# A nanobody against the DNA repair protein RadC

The target is RadC from Flavobacteriaceae, possibly just one domain of the protein.

Target sequence: MFYQNWDIDQLYLQESFKVMLLNNANRVKGIFEVSKGGITGTLVDVRIIFGVALKSMTTAMILAHNHPSGTLKPSMPDRTLTVKIQKAAEFLDIKLLDHLIISPYSEYFSFADEGIL

Starting nanobody, numbered sequentially along the chain: QVQLVESGGGLVQAGGSLRLSCAASESLSSILLMGWFRQAPGPEREFVATIYGRGGTAYYRNSVKGRFTISRDNAKNTVYLQMNNMKPEDTAVYYCAAKPLSDIFTSSDYPYWGQGTQVTVSS

A model of the two together, with the target as the first chain:
């Protein structure tokens, strides 16, 4: 089941932004939904992201959000936010492994795979 | 469902080399996290190496860094663990694990595991 933690109907209707929290073995410790409305509709608060990450003793993270349109290309706000989170993570000794953009059609864009992370 | 089959285990002399393979039933382009874990006699499996994404970003346990190399061959749907300069403490059952994109946001650790392959390093 491709999108077990994502409501499939919401993938067509609404952006949401999630953070996957990982330990040193790249094992998932938890998944935290930061916002509905994604980057274009709701500000992603970096302080909330790192507040949760530090409290859970997280050492690595993956960001993900969906584009209801199915478009996989990151927007400029997507890129700007990713850089901001990456720099904050570096100062806190947390690895930002990737930022994924997910479509309703079982496709994704990976910042890491494209060399822009 | 992802099925994982390990191969390449066996007996090796200390200082020797061995290459493990993990064949996946699905394309590796849909599997974001793969890794090798090992279990010696005792209660816990320990992390050995992981590989992330189609570009193959690798991470290693400190004690194997510089000796072990994880790699992936997307055309063969296979992840490898090249183990060089092996030591008796590397003796364990080695397990392959995977977390595909379809499970990326589950709270579970790695949802898919192989059956394991024994590696024994004699002195």
């Amino acid at each position: 089941m491709f999108y077990q933690n994502w409501d499939i109907d919401q993938l067509y209707l609404q952006e949401s932004f999630k953070v996957m929290l990982l330990n040193n073995a790249n094992r998932v410790k938890g998944i935290f939904e930061v916002s509905k409305g994604g980057i274009t509709g709701t500000l992603v608060d970096v302080r909330i992201i790192f507040g949760v990450a530090l409290k859970s003793m997280t050492t690595a993270m993956i960001l993900a959000h969906n584009h209801p349109s199915g478009t996989l290309k990151p927007s400029m706000p997507d890129r700007t936010l990713t850089v901001k989170i990456q720099k904050a993570a570096e100062f806190l000794d947390i690895k930002l492994l990737d930022h994924l953009i997910i479509s309703p059609y079982s496709e994704y864009f990976s910042f890491a795979d494209e060399g822009i992370l | 469902q992802v099925q994982l089959v390990e191969s390449g285990g066996g007996l090796v002399q200390a200082g020797g080399s061995l290459r493990l393979s993990c064949a996946a039933s699905e394309s590796l382009s849909s599997i974001l996290l793969m890794g090798w874990f090992r279990q010696a006699p005792g209660p816990e499996r320990e992390f050995v190496a992981t590989i992330y994404g189609r570009g193959g970003t690798a991470y290693y346990r400190n004690s194997v860094k510089g000796r072990f190399t994880i790699s992936r061959d997307n055309a063969k749907n296979t992840v490898y663990l090249q183990m060089n300069n092996m030591k008796p403490e590397d003796t364990a059952v080695y397990y392959c694990a995977a977390k595909p994109l379809s499970d990326i946001f589950t709270s579970s650790d790695y949802p898919y595991w192989g059956q394991g392959t024994q590696v024994t390093v004699s002195s």

Every structure and every effect on binding described here is a computed prediction, not a measurement.

## CDR3 and CDR2 around the target's N24–V28 loop

The first step, D109W in CDR3, underperforms the starting design in silico by a wide margin. The binder's D109 forms a salt bridge with target R27, and tryptophan replaces that charge with a bulky ring. The variant has no reliable docked arrangement, so the lost charge pair is only a likely explanation. The starting design remains the baseline.

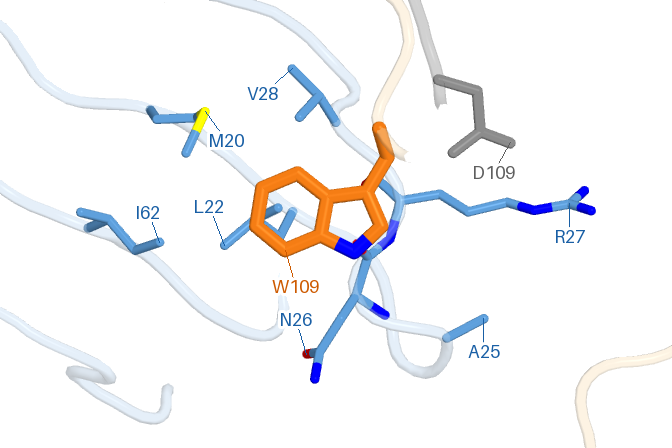
D109W near target N26, R27 and V28, laid onto the starting pose, with the old side chain gray, the new one orange and target residues blue. These views use one predicted model apiece and draw its polar contacts as dashes; a bond that most other predictions lack is treated as absent in the text.

Next comes L101D/T106F, also in CDR3, and the result is a large predicted loss. In the baseline, binder L101 lies against target F2 and Y108, while binder T106 rests on target Q4. The model cannot place this variant with confidence. A carboxylate would suit those aromatic neighbors poorly, but the new phenylalanine could also be responsible, and neither is kept.

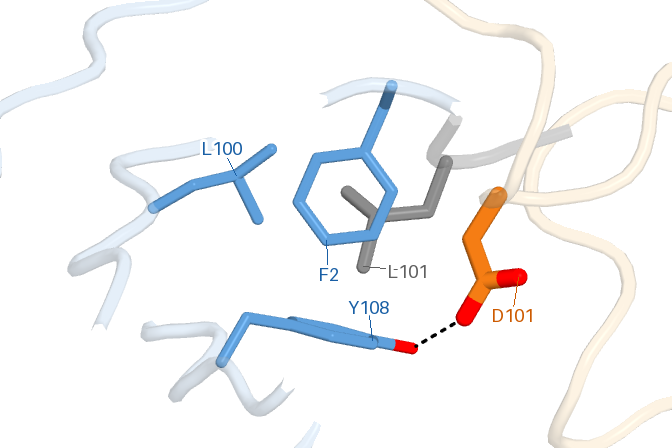
L101D with target F2, L100 and Y108.

T50L, in CDR2, ranks about level with the baseline. The threonine both touches target N26 and hydrogen-bonds to it. Leucine gives up the bond but keeps the contact, and the binder's framework residue F47 now reaches N26 too. Extra nonpolar contact may offset the missing bond. With no advantage either way, T50 stays.

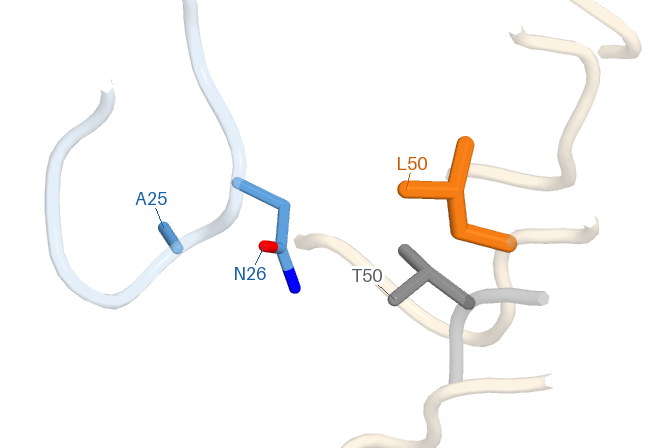
T50L beside target A25 and N26.

The CDR3 pair I104L/T106S outperforms the baseline in silico. Binder residue 104 trades target M20 for L100, another hydrophobic strand residue, while the smaller serine only grazes target Q4, N5 and I31. Binder D109 also gains a hydrogen bond to the backbone of target V28. The loop may be settling more comfortably, though the two substitutions cannot be weighed separately. Both enter the baseline.

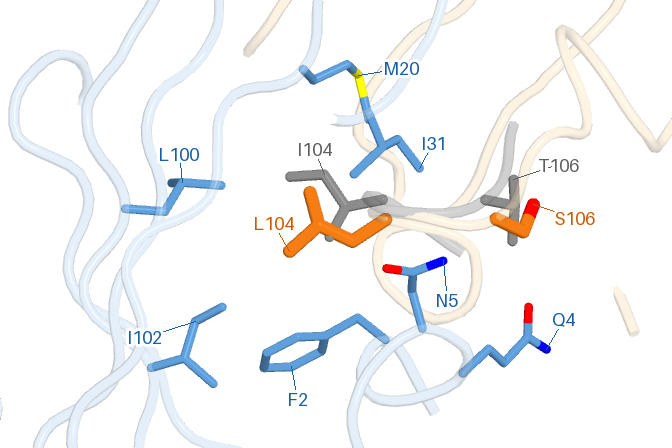
I104L/T106S with target Q4, N5, M20, I31 and L100.

Y59E, in CDR2, brings a large predicted gain. The tyrosine in this baseline lies against target N24 and N26. Glutamate contacts N24 and A25 and adds a salt bridge to target K95, which a neutral ring cannot make. Elsewhere, binder R54 gains contact and a hydrogen bond with target Y108, while binder T50 and F105 lose their packing against target N26 and M20, respectively. The charge pair is the most direct explanation for the benefit of this lone substitution, and E59 is carried forward.

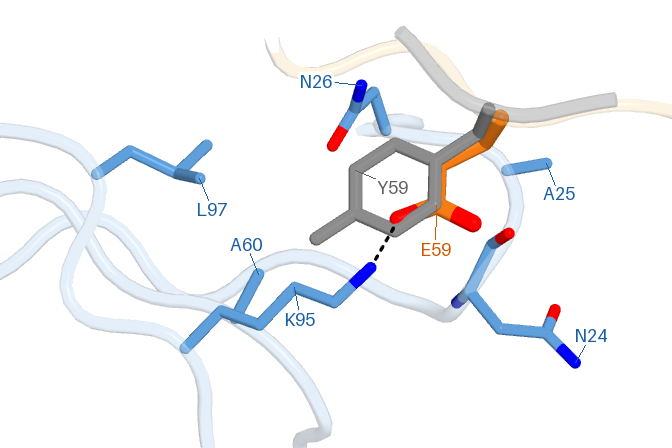
Y59E with target N24, A25, N26 and K95.

E59Y/D109E is strongly disfavored by the calculation. The restored tyrosine touches target N24 and K95 but forms no salt bridge. At binder position 109, aspartate pairs with target R27 and bonds to the V28 backbone, whereas the longer glutamate merely brushes R27. Reach may therefore matter as well as charge, although the change at 59 could account for the loss by itself. The baseline is unchanged.

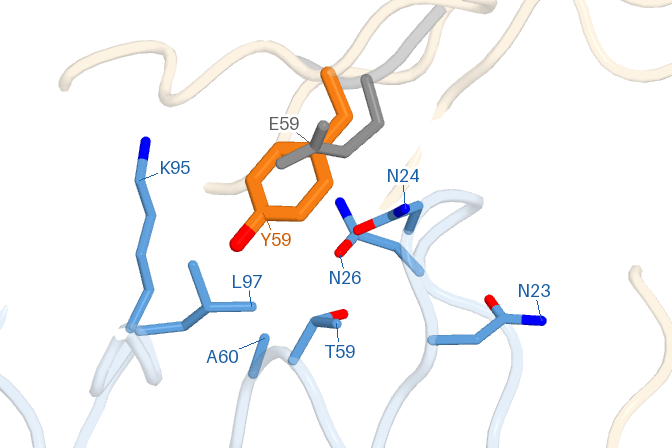
E59Y near target N24, N26 and K95, from the variant that includes D109E.

With E59Y/K99R, the design ranks far worse and is set aside. Tyrosine now sits against target A25 and N26, again without the bridge to K95. In CDR3, binder K99 touches target M20 and V28, and arginine retains only V28. Since removing E59 probably costs a good deal already, this says little about arginine itself.

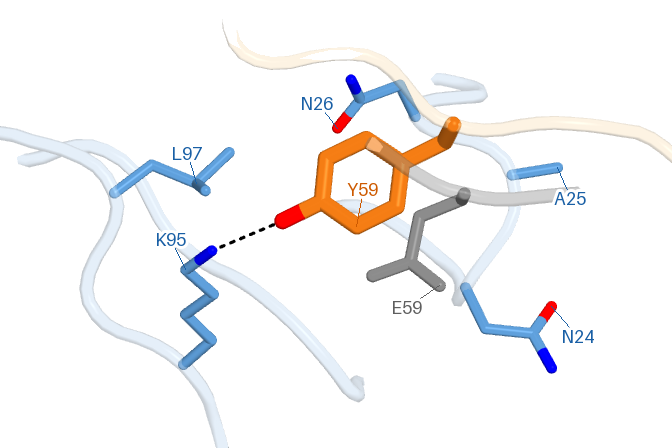
E59Y near target A25, N26 and K95, from the variant that includes K99R.

## CDR2 and CDR1 along the target's strands and adjoining loops

I51F/Y52W, in CDR2, gives a predicted loss. Binder residue 51 makes only glancing contact with target N26 in either form. Tryptophan preserves the tyrosine's contacts with target I62, L97 and D98, including the hydrogen bond to D98, and extends to L100. However, binder L32 comes away from target M20 and I62, and binder T50 from target A25. The added bulk may displace its neighbors, but either ring could be the cause. Both substitutions are dropped.

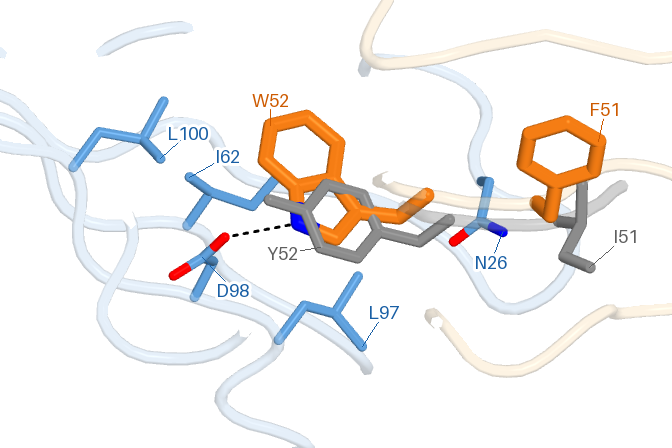
I51F/Y52W with target N26, I62, L97, D98 and L100.

T50S removes just a methyl group, yet it underperforms heavily in silico. In this baseline the threonine rests against target A25 and hydrogen-bonds to both the A25 backbone and N26. Serine keeps only the bond to N26, and binder R54 loses its contact with target Y108 and its salt bridge to D113. Since leucine was tolerated on an earlier baseline, nonpolar bulk at position 50 seems to matter more than the hydroxyl alone, perhaps by seating CDR2. T50 is retained.

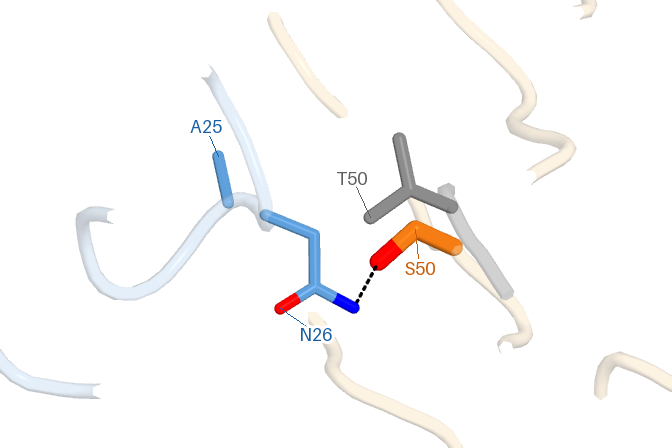
T50S beside target A25 and N26.

The calculation disfavors S29M/T57Q, which spans CDR1 and CDR2. Binder residue 29 bonds to target Y108 through its backbone, so methionine preserves that interaction. Glutamine at 57 touches target L97 just as threonine does, and binder S102 gains contact with target F2. These contacts do not explain the loss, and the baseline stands.

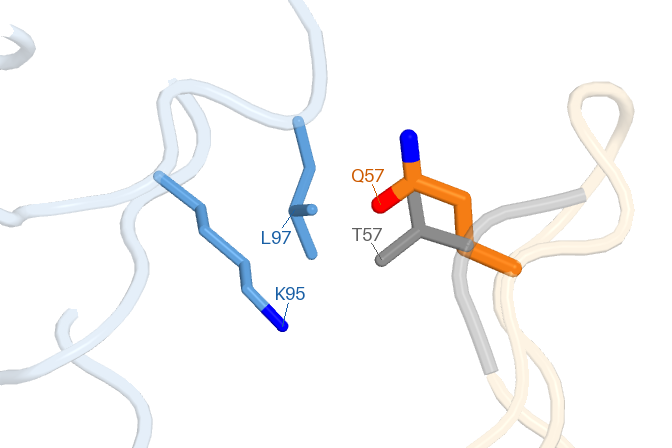
T57Q near target K95 and L97.

S30R/G53I, in the same two loops, ranks better and becomes the baseline. Binder S30 has no persistent target contact, whereas the long arginine reaches target F2, whose aromatic face can suit both its aliphatic stem and its guanidinium. Neither glycine nor isoleucine at 53 engages the target steadily. The arginine offers the visible explanation, but isoleucine could be helping by restricting the shape of CDR2.

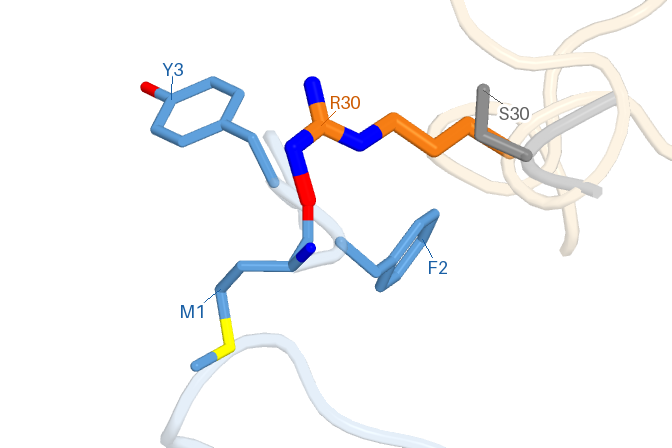
S30R beside target M1, F2 and Y3.

R30S/E59Y produces a predicted loss and is discarded. Serine gives up the contact with target F2, and tyrosine lies along target N24, A25 and N26 without a salt bridge to K95. The two effects cannot be separated, but the result agrees with the earlier preference for glutamate at binder position 59.

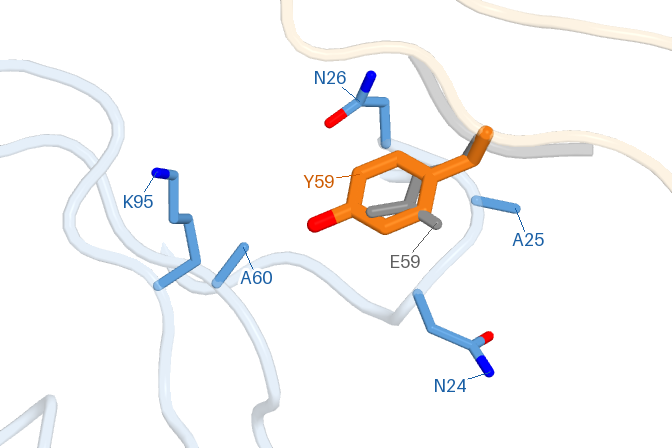
E59Y near target N24, A25, N26 and K95, from the variant that includes R30S.

For L32W/G55A, the ranking is far worse. Binder L32, in CDR1, fits against the hydrophobic strand residues M20 and I62 of the target, while binder G55, in CDR2, only skims target A112. No dependable complex emerges for the variant. Tryptophan may be too large for the space, or alanine may disturb a turn that needs glycine's flexibility. Neither is adopted.

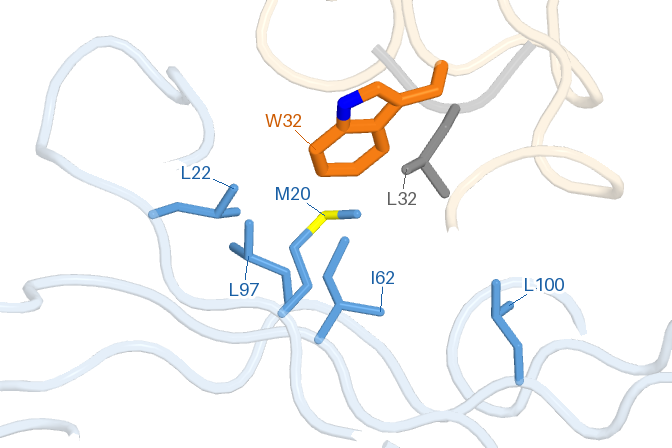
L32W among target M20, L22, I62, L97 and L100.

## Around target Y108 and the N-terminal segment

R54W/L101Y, in CDR2 and CDR3, underperforms sharply in silico. Binder R54 normally lies against target Y108 and D113, hydrogen-bonding to the first and forming a salt bridge with the second. Binder L101 touches target F2 and Y108. The variant's placement is too uncertain to read new contacts from, but tryptophan cannot supply the charge pair, and two large rings near Y108 may crowd it. The baseline keeps R54 and L101.

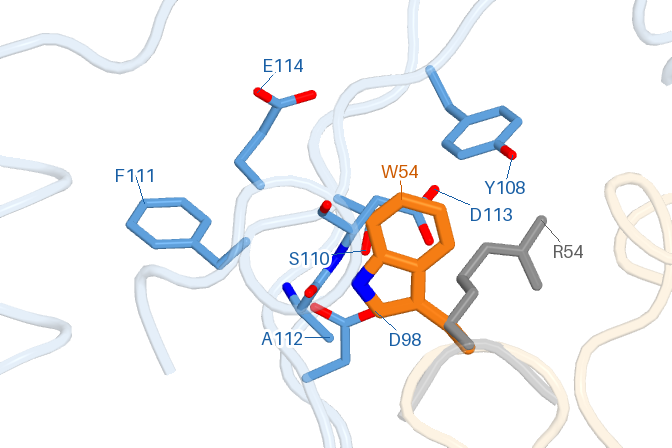
R54W near target Y108, A112 and D113, with the variant laid onto the baseline pose.

Within CDR3, L101Y/F105L also leads to a large predicted loss. Tyrosine keeps target Y108 but exchanges F2 for L100. Leucine at 105 preserves the phenylalanine's contacts with target W6, K18 and A64, and its backbone bonds to target N5. In CDR2, binder Y52 loses its packing against target I62 and D98, suggesting a wider shift. L101Y is common to this step and the previous one, which makes it a suspect without isolating it. The pair is left behind.

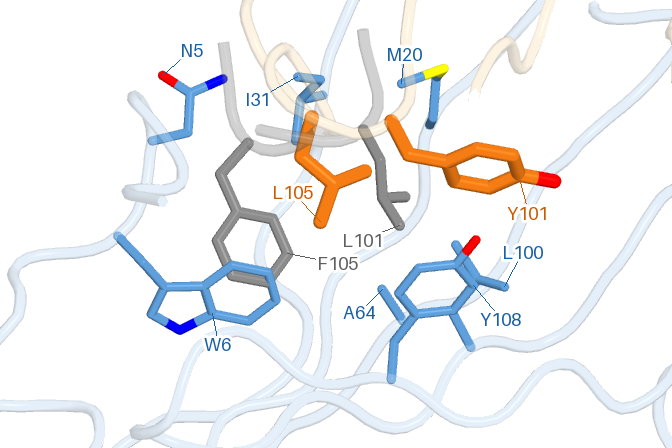
L101Y/F105L with target N5, W6, A64, L100 and Y108.

L32Y/L104W, in CDR1 and CDR3, is disfavored by a wide margin in the calculation. Tyrosine at 32 keeps target I62 but loses M20, while tryptophan at 104 touches the same target L100 and I102 as leucine. The larger rings find no new partners, and this hydrophobic surface may simply accommodate leucines better. Both leucines stay.

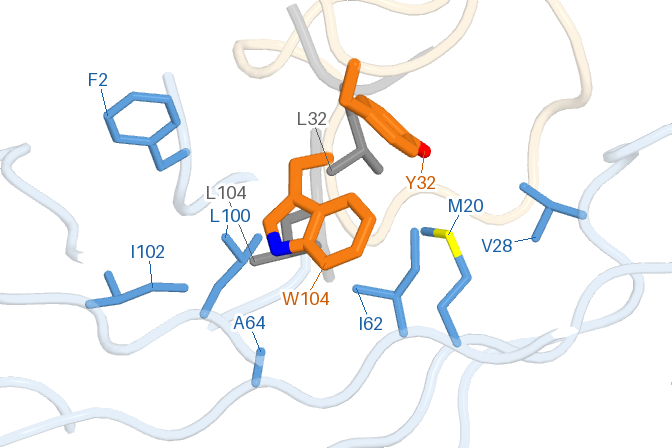
L32Y/L104W with target M20, I62, L100 and I102.

L33F/F105N, again in CDR1 and CDR3, outperforms the baseline in silico. Binder L33 touches only target N26, whereas phenylalanine also reaches the hydrophobic L22, I62 and L97. Asparagine at 105 gives up target A64 but stays against W6 and K18, contacts N5, and hydrogen-bonds to K18 and the N5 backbone. Nearby, binder S102 forms a backbone-to-backbone bond with target Q4, and binder L104 meets target Y3. Some interactions go, including the salt bridge from binder R54 to target D113. Fuller hydrophobic packing and better polar pairing could each contribute, and both substitutions are kept.

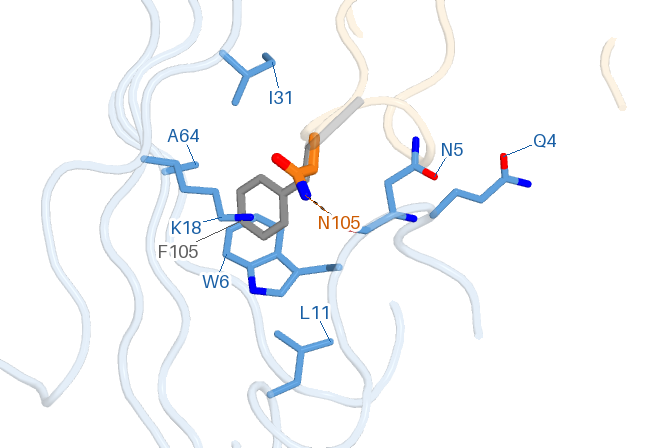
F105N with target Q4, N5, W6, K18 and A64.

## What the RadC surface asks of a binder

The best design carries S30R/L33F/G53I/Y59E/I104L/F105N/T106S. It ranks far better than the start, and its interface is predicted with confidence.

Its sequence is: QVQLVESGGGLVQAGGSLRLSCAASESLSRILFMGWFRQAPGPEREFVATIYIRGGTAEYRNSVKGRFTISRDNAKNTVYLQMNNMKPEDTAVYYCAAKPLSDLNSSSDYPYWGQGTQVTVSS

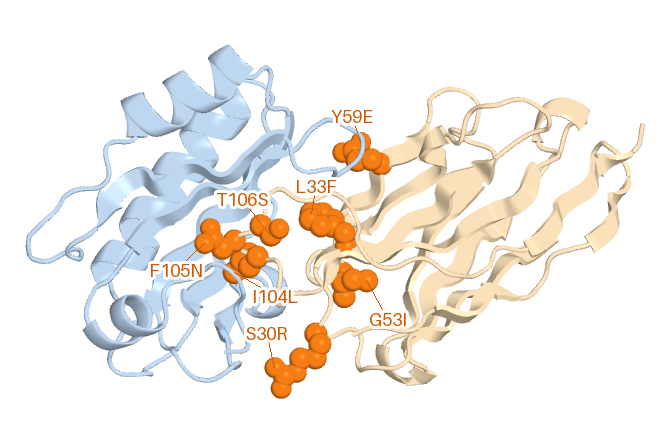
The whole final complex, with the target pale blue, the binder pale orange and side chains that differ from the start shown as orange spheres.

The predictions favor a hydrophobic center with matched polar groups around it. The clearest preferences, each from a lone substitution, are glutamate at binder position 59, facing target K95, and a side chain with more nonpolar bulk than serine at 50, beside target A25 and N26.

The other preferences rest on paired substitutions or retained contacts. In the center, the favored design sets F33 against target L22, I62 and L97, and Y52 against target I62, L97 and D98. Its leucines fit around target F2 and Y108 (binder L101) and target Y3, W6, A64 and L100 (binder L104). Around the edge, binder D109 pairs with target R27, and binder N105 bonds to target K18 and the N5 backbone. Binder R54 hydrogen-bonds to target Y108, and binder R30 now bonds to target S106.

The calculations argue against giving up the acid at 59, shrinking residue 50, or replacing D109 with tryptophan. More tentatively, they disfavor large aromatics at binder positions 32, 54, 101 and 104, and a negative charge at 101. Added bulk appears useful where it reaches unused hydrophobic surface, as at 33, and unhelpful where a leucine already fits.